The target is an HTH araC/xylS-type domain-containing protein from Paenibacillus.

Target sequence: MTANHLSYVFKTQLGVTIHNYLKHVRIEQAKLRIFQGSQNLTEIAEDVGFSSIHLFSRTFKANVGVMPSKFAAIDSTSINK

Starting antibody Fv, with heavy (HC) and light (LC) chains each numbered sequentially: VH: QVQLVQSGAEVKKPGSSVKVSCKASGYSILQYLMHWVRQAPGQGLEWIGYIALKFGVIEYNQKFKDKATITADESTNTAYMELSSLRSEDTAVYYCARSYRGFDYWGQGTLVTVSS VL: DIQMTQSPSTLSASVGDRVTITCSASSSLYNVHWYQQKPGKAPKLLIYTTSNLASGVPARFSGSGSGTEFTLTISSLQPDDFATYYCHQDKILPYTFGQGTKVEVK

The two are predicted to dock like this:
Amino acid sequence: MTANHLSYVFKTQLGVTIHNYLKHVRIEQAKLRIFQGSQNLTEIAEDVGFSSIHLFSRTFKANVGVMPSKFAAIDSTSINK
Amino acid sequence: QVQLVQSGAEVKKPGSSVKVSCKASGYSILQYLMHWVRQAPGQGLEWIGYIALKFGVIEYNQKFKDKATITADESTNTAYMELSSLRSEDTAVYYCARSYRGFDYWGQGTLVTVSS
Amino acid sequence: DIQMTQSPSTLSASVGDRVTITCSASSSLYNVHWYQQKPGKAPKLLIYTTSNLASGVPARFSGSGSGTEFTLTISSLQPDDFATYYCHQDKILPYTFGQGTKVEVK
Repeated sequence: MTANHLSYVFKTQLGVTIHNYLKHVRIEQAKLRIFQGSQNLTEIAEDVGFSSIHLFSRTFKANVGVMPSKFAAIDSTSINK
Repeated sequence: QVQLVQSGAEVKKPGSSVKVSCKASGYSILQYLMHWVRQAPGQGLEWIGYIALKFGVIEYNQKFKDKATITADESTNTAYMELSSLRSEDTAVYYCARSYRGFDYWGQGTLVTVSS
Repeated sequence: DIQMTQSPSTLSASVGDRVTITCSASSSLYNVHWYQQKPGKAPKLLIYTTSNLASGVPARFSGSGSGTEFTLTISSLQPDDFATYYCHQDKILPYTFGQGTKVEVK
């Protein structure tokens, strides 16, 4: 099965492109890695498969609604009951 | 102050199951990943899996996929791990641990002993 | 799976010695974490993200490394430091620990 045929079948069955689905998966993985706190945003972008921090940041904001740095902001004194 | 308190030691027969609890205080279990780690007698540390309750994500080490079931209850701020079809090889101390920049807080451990 | 291999497995040392433990990963990592464990106790985080001292950990502990090679150093061993030490990676599932290094009295 060729890449073009797979993309066609994927879009017709799921209603989204393979590209957009992959971006969504990468952004969900990025959220978990931000939550884990063991990597900086450049490392996270690379690790989840983005070619640049800039593309990662734009894609993240488009999908999440805030920049990764704002999502990553964790105050060590900010513990809710 | 952050604290993880686990349920007490268990002695179980082969073929039975056990559910270990890990009650968090000082923070909400929605805010951090909760991991389970085992240590067989005289052995090292082995990662079992985690729950990210906020995201509805549970990940398992493939080795434990058919052995362990990880759950959590936000209303009681408690994570759980159930081990099924217990065998003598499952005898170990089981730890819960929160992660933020490594596993920064650990429960005291729960010894599960499986013997006939 | 990323294999984490510690060296040495057992180390005999005296109070005041400089102790170095290495952790080799089977593929490149951004960071490792280090834990201390005493018999009958839960592990305790010592170093997070390779070189950062966890809260309440004495300054004689330090960490360094990158890529596949990481080290934990105790600059002057104290009686409280006889324990087993583990390195840990949280980059690639399943997360893995080194096999441990037992630091014992010479």

All structures and binding effects here are computed, and would take experiments to confirm.

The first candidate pairs HC Y100H with HC R101G. Both original residues rest against target Gly37, and Arg101 also forms a backbone-to-backbone hydrogen bond with target Gln36. Predicted binding is essentially unchanged, so the starting design remains the current lead. His100 only grazes the target and several LC contacts drop away, but Gly101 keeps the backbone bond, which may matter more than either side chain.

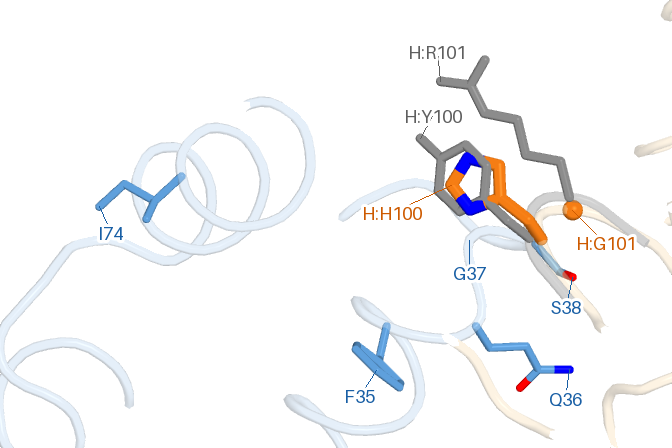
HC Y100H and R101G near target Gln36 and Gly37, with old side chains gray, new ones orange and target residues blue. Only one of the repeated predictions is pictured each time, with dashes for its possible hydrogen bonds; the text goes by what most predictions agree on, which may be fewer bonds.

HC Y100F removes the hydroxyl from the ring lying against target Gly37. Predicted binding holds steady, and the edit is not kept. Phe100 makes the same contact, so the hydroxyl appears dispensable.

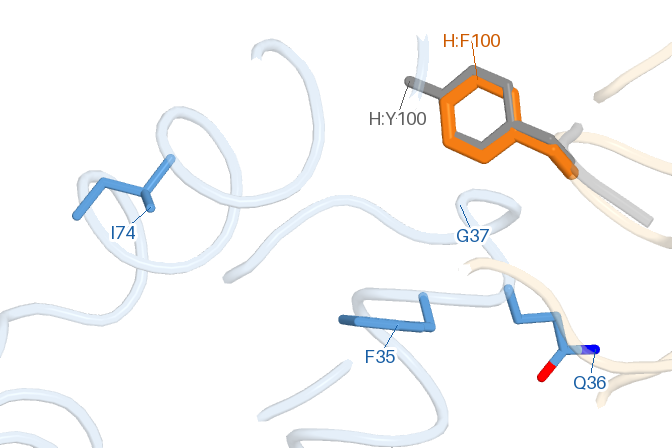
HC Y100F with target Phe35, Gln36, Gly37 and Ile74.

HC S99G changes a CDR-H3 serine that has no consistent contact with the target. Predicted binding is improved, and this candidate becomes the current lead. Gly99 merely brushes target Phe35 and Gln36, while LC Tyr95 loses its hydrogen bond to Gln36. These contacts do not explain the gain, though glycine may let the loop settle more comfortably.

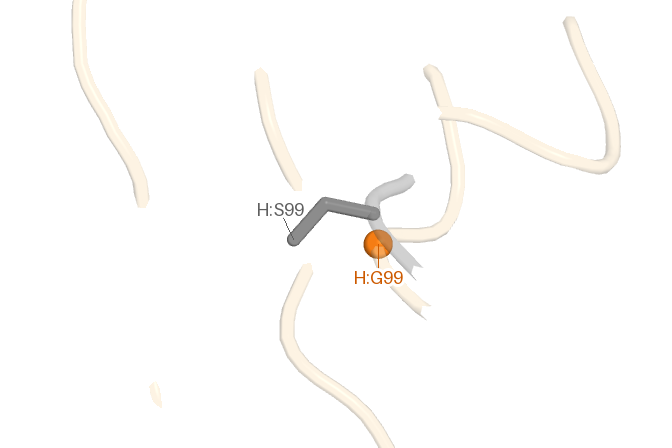
The site of HC S99G.

HC A52F and HC F55S come together in CDR-H2. Ala52 grazes target Leu32, while Phe55 lies against target Lys31, Leu32, Phe35 and Phe71. The pair is expected to hurt binding and is dropped. Phe52 reaches target Phe35, but Ser55 makes no lasting contact. The new ring probably cannot compensate for uncovering this largely hydrophobic patch.

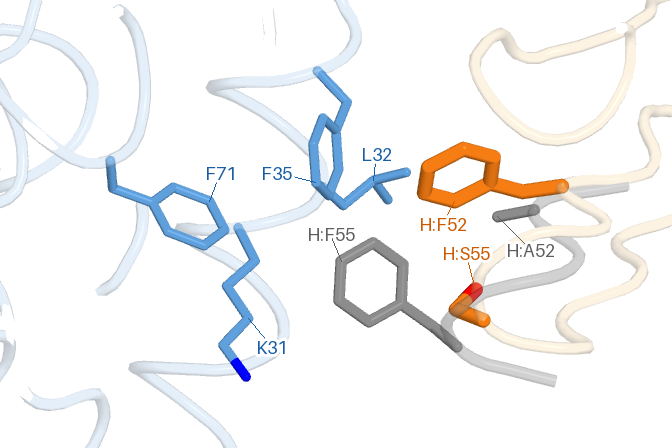
HC A52F and F55S with target Lys31, Leu32, Phe35 and Phe71.

LC D90S shortens a CDR-L3 aspartate that sits against target Gln36 and hydrogen-bonds to both it and target Ser38. Predicted binding is sharply reduced, and the lead stands. The complex cannot be modelled reliably. Serine lacks the reach and charge of the carboxylate, which likely anchors this polar network.

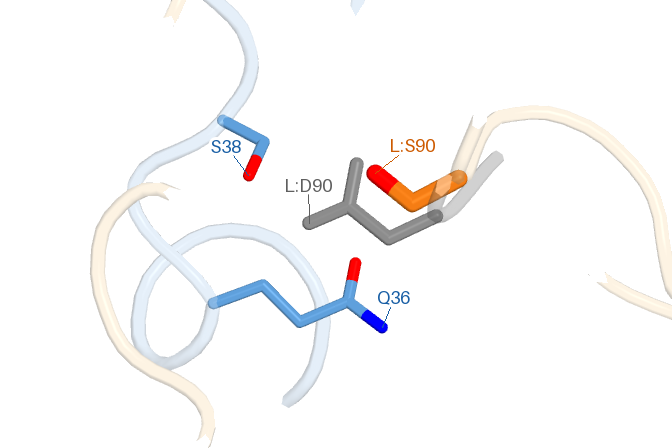
LC D90S with target Gln36 and Ser38.

The next candidate combines HC F55L, on the hydrophobic patch, with LC Y30H. Tyr30 lies along target Gln39, Glu43 and Asp47 and hydrogen-bonds to target Glu46. Predicted binding is improved, and both edits are carried forward. Leu55 gives up target Phe71 but holds Lys31, Leu32 and Phe35, while HC Leu33 and Tyr50 replace HC Val57 against target Leu32. His30 keeps tyrosine's packing and moves the hydrogen bond to target Asp47. At target Gln36, LC Tyr95 regains its bond and LC Asp90 loses one. Either better hydrophobic fit or histidine's match to the acidic surface could be responsible.

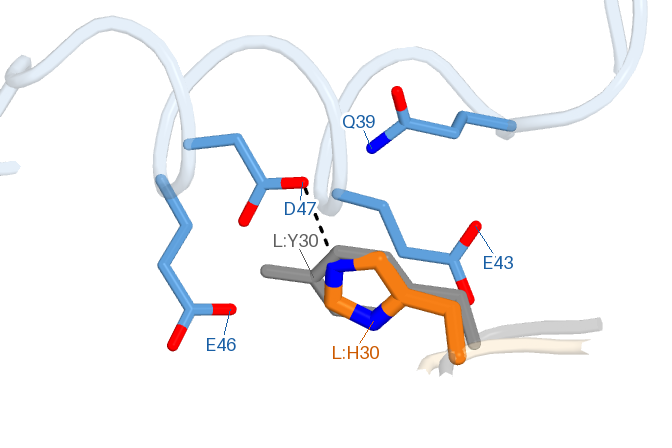
LC Y30H with target Gln39, Glu43, Glu46 and Asp47.

HC Q31Y is tried with LC K91R. Gln31 lightly touches target Phe35 and Ile74, and Lys91 hydrogen-bonds through its backbone to target Arg33. Together the edits are expected to help binding, and both join the lead. Tyr31 packs against target Ile74, while Arg91 keeps the backbone bond and forms a salt bridge with target Asp47. Added hydrophobic contact and charge pairing are both plausible contributors.

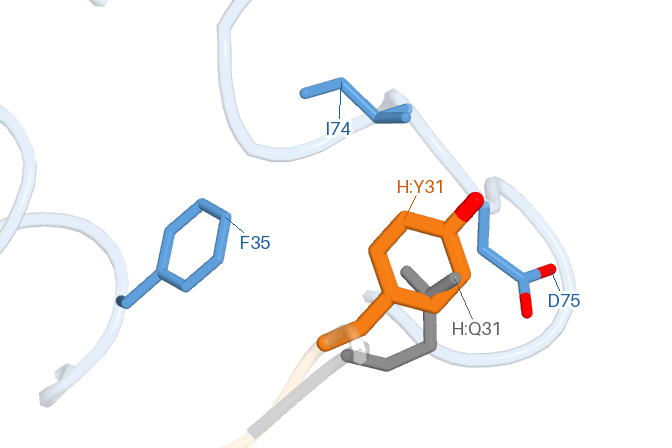
HC Q31Y with target Phe35, Ile74 and Asp75.

HC L55V shortens the side chain covering target Lys31, Leu32 and Phe35. Predicted binding is reduced, so leucine stays. Val55 no longer reaches Lys31, and HC Leu33 loses target Phe35. Valine seems too short to fill this site.

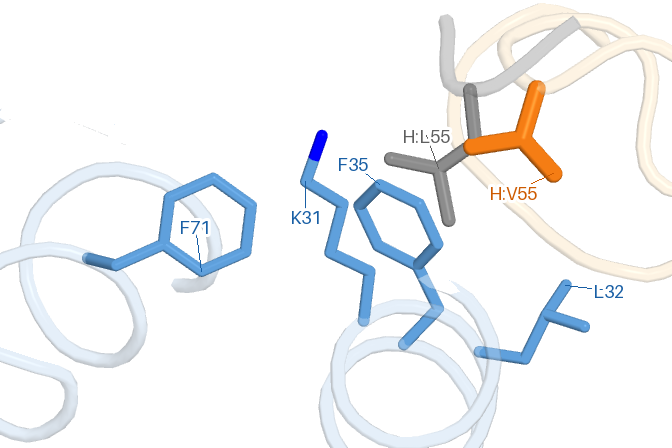
HC L55V with target Lys31, Leu32, Phe35 and Phe71.

HC L55R changes the same leucine, alongside LC Y95V, which replaces a hydrogen-bond partner of target Gln36. The pair is expected to hurt binding severely and is set aside. No dependable binding arrangement emerges. Arginine would bring positive charge to a hydrophobic patch beside target Lys31, and valine cannot make tyrosine's bond, so either may contribute.

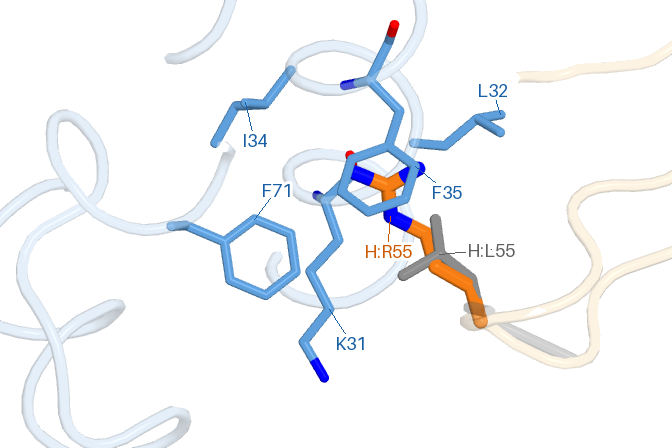
HC L55R overlaid on the earlier design's pose, with target Lys31, Leu32, Ile34, Phe35 and Phe71.

HC G56D adds an acid at a CDR-H2 position that does not steadily touch the target. Predicted binding is unchanged, and glycine is retained. Asp56 finds no partner either, which presumably explains the lack of effect.

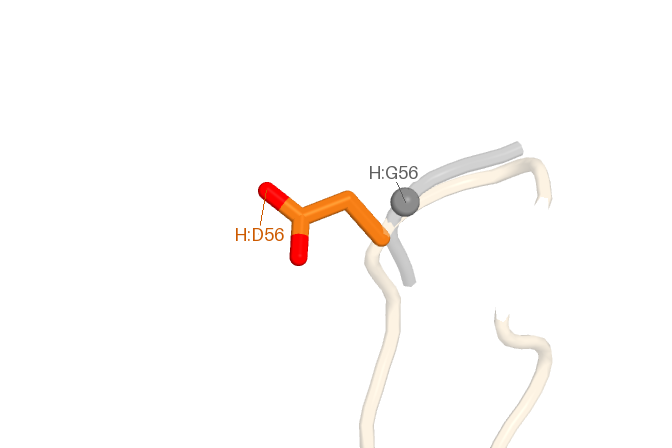
The site of HC G56D.

HC Y50T and HC R101L alter two contacting residues: Tyr50 meets target Leu32, and Arg101 engages target Gln36 and Gly37. Predicted binding is greatly reduced, and neither edit is kept. The modelled placement is too uncertain to read contacts from. Threonine may leave a gap beside Leu32, or leucine may suit the target loop poorly.

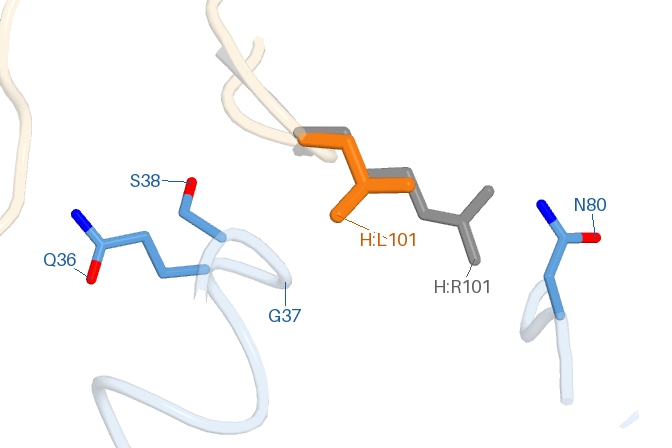
HC R101L overlaid on the earlier design's pose, with target Gln36, Gly37, Ser38 and Asn80.

Next come HC Y32W, at a tyrosine that skims target Ile79, and HC L55I, on the hydrophobic patch. This candidate is expected to hurt binding and does not replace the lead. Trp32 packs against Ile79 and LC His30 gains a bond to target Gln39, but Ile55 misses target Lys31 and HC Lys54 loses target Phe35. The resemblance to valine suggests that branching near the backbone fits poorly at HC 55, although tryptophan could share the blame.

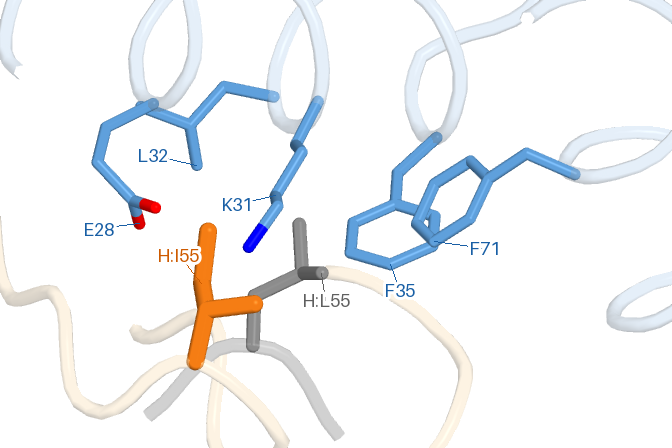
HC L55I with target Glu28, Lys31, Leu32, Phe35 and Phe71.

LC H30G and LC H33Y replace two CDR-L1 histidines. His30 lies on target Gln39, Glu43 and Asp47, and His33 hydrogen-bonds to target Ser38. Predicted binding is reduced by a wide margin, so both histidines remain. Tyr33 still bonds to Ser38, but Gly30 lets go of the target. LC Asn31 and Asp90 lose hydrogen bonds, and LC Arg91 comes close to the like-charged target Arg33. Removing one ring and enlarging the other may shift the whole LC face.

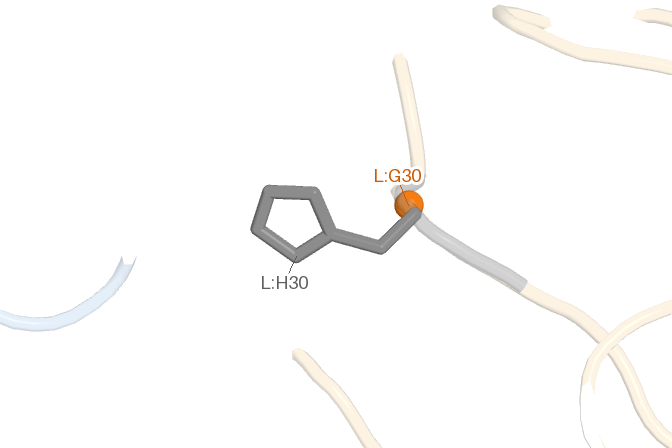
LC H30G, with the old binder overlaid on the new pose.

HC G99L is paired with HC R101P. Gly99 just brushes target Phe35 and Gln36, and Arg101 makes the backbone bond to Gln36. The edits are expected to hurt binding substantially and are discarded. Leu99 packs against Gln36, but Pro101 loses the bond and only skims target Gln36, Gly37 and Ser38. Proline has no backbone NH and stiffens the loop, a likely cause, though leucine may also crowd it.

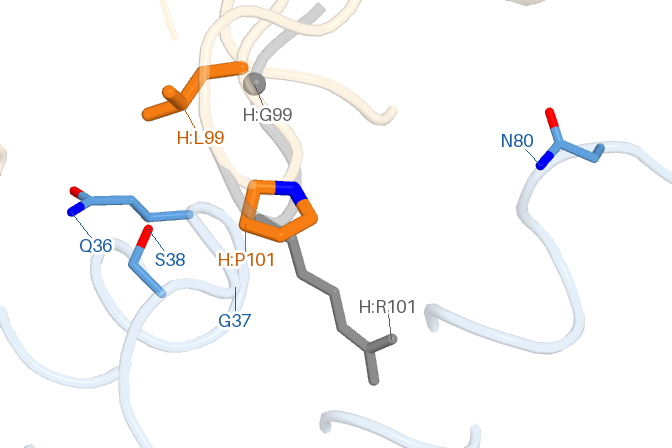
HC G99L and R101P with target Gln36, Gly37, Ser38 and Asn80.

HC L55W and HC R101H put rings on the hydrophobic patch and beside target Gly37, respectively. Predicted binding is much reduced, leaving the lead in place. Trp55 preserves leucine's contacts, and His101 keeps the Gln36 bond while adding one to the Gly37 backbone. However, HC Leu33 and Tyr50 lose target Leu32 as HC Val57 regains it. Tryptophan's bulk may displace its neighbors, but the contacts alone hardly explain so large a loss.

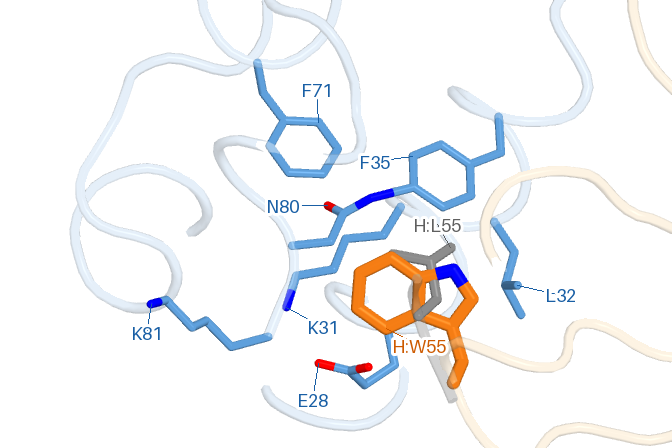
HC L55W with nearby target residues, including Lys31, Leu32, Phe35 and Phe71.

HC F103L changes a residue with no steady target contact, while LC H30Y reverts the histidine bonded to target Asp47. Predicted binding is about the same, and the lead is retained. Leu103 makes no contact either, and Tyr30 keeps the packing while bonding to target Glu46. Either ring seems to serve, hinting that the earlier paired gain owed something to HC Leu55.

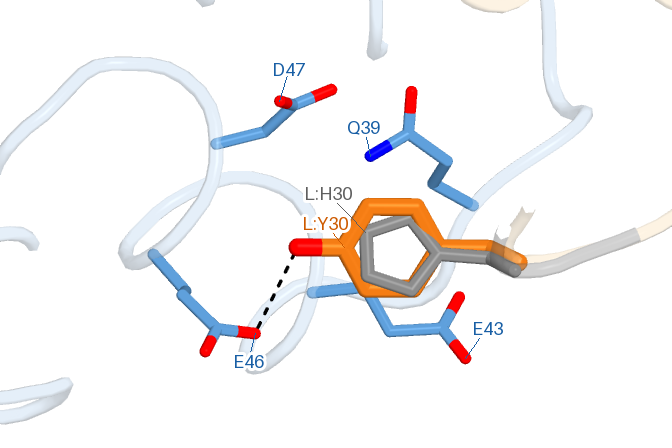
LC H30Y with target Gln39, Glu43, Glu46 and Asp47.

LC Y95N replaces the tyrosine that hydrogen-bonds to target Gln36. Predicted binding is effectively unchanged, and the edit is not adopted. Asn95 makes no consistent contact, so that bond appears optional. This points toward HC Arg55 as the problem in the earlier pair with LC Y95V, although valine was never tried alone.

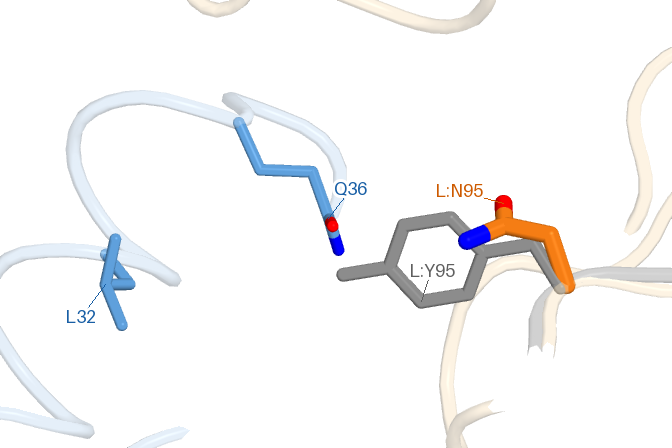
LC Y95N with target Leu32 and Gln36.

LC D90Y comes with LC R91K. Asp90 bonds to target Gln36 and Ser38, and Arg91 forms the salt bridge with target Asp47. Predicted binding is strongly reduced, and both edits are rejected. Lys91 keeps the bridge, but Tyr90 abandons Gln36 and contacts only Ser38. LC Asn31 also loses target Ser38, and LC His30 loses target Gln39. Given the serine result, removing the aspartate is the likelier cause.

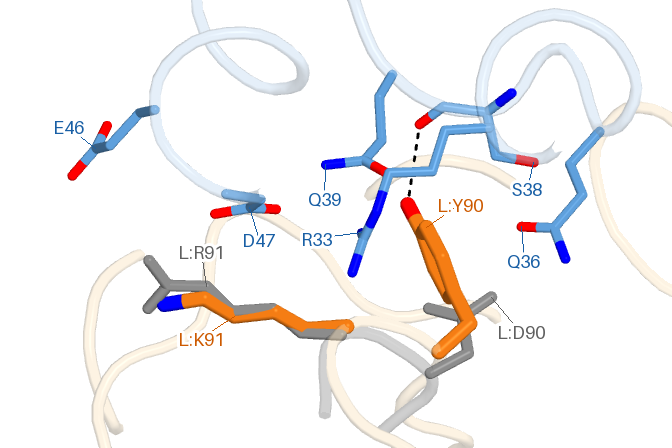
LC D90Y and R91K with target residues including Gln36, Ser38 and Asp47.

The best design overall carries HC Q31Y, F55L and S99G with LC Y30H and K91R. Its interface is modelled with confidence, and its predicted binding is greatly improved over the start.

Final design: VH: QVQLVQSGAEVKKPGSSVKVSCKASGYSILYYLMHWVRQAPGQGLEWIGYIALKLGVIEYNQKFKDKATITADESTNTAYMELSSLRSEDTAVYYCARGYRGFDYWGQGTLVTVSS VL: DIQMTQSPSTLSASVGDRVTITCSASSSLHNVHWYQQKPGKAPKLLIYTTSNLASGVPARFSGSGSGTEFTLTISSLQPDDFATYYCHQDRILPYTFGQGTKVEVK

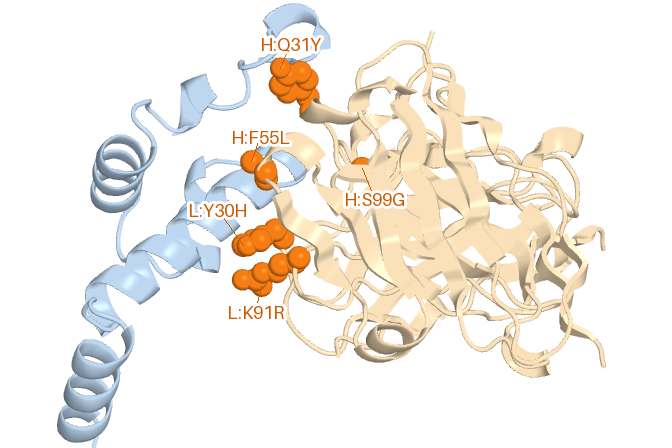
The final complex, with the target pale blue, the binder pale orange and side chains that differ from the start as orange spheres.

The predictions favor a binder that covers three neighboring areas of this target. On the helical patch of target Lys31, Leu32 and Phe35, they favor leucine at HC 55, supported by HC Leu33, Tyr50 and Lys54, with HC Tyr31 reaching target Ile74. Phenylalanine also fits at HC 55. Valine there is expected to hurt, and serine, isoleucine, arginine and tryptophan appear only in pairs with reduced predicted binding.

Around target Gln36, Gly37 and Ser38, the predictions favor hydrogen bonding, above all from LC Asp90, accompanied by LC Asn31 and His33. They also favor glycine at HC 99 and an intact backbone bond at HC 101. Arginine is the safest choice there: glycine is tolerated, while pairs containing leucine, proline or histidine fare badly.

On the acidic surface of target Glu43, Glu46 and Asp47, the models favor a hydrogen-bonding ring at LC 30, histidine or tyrosine, and a positive side chain at LC 91, arginine in the best design. HC 56, HC 100, HC 103 and LC 95 tolerate some change with no predicted gain. The main edits to avoid are those that remove LC Asp90, strip the ring from LC 30 or disturb the packing around HC 55.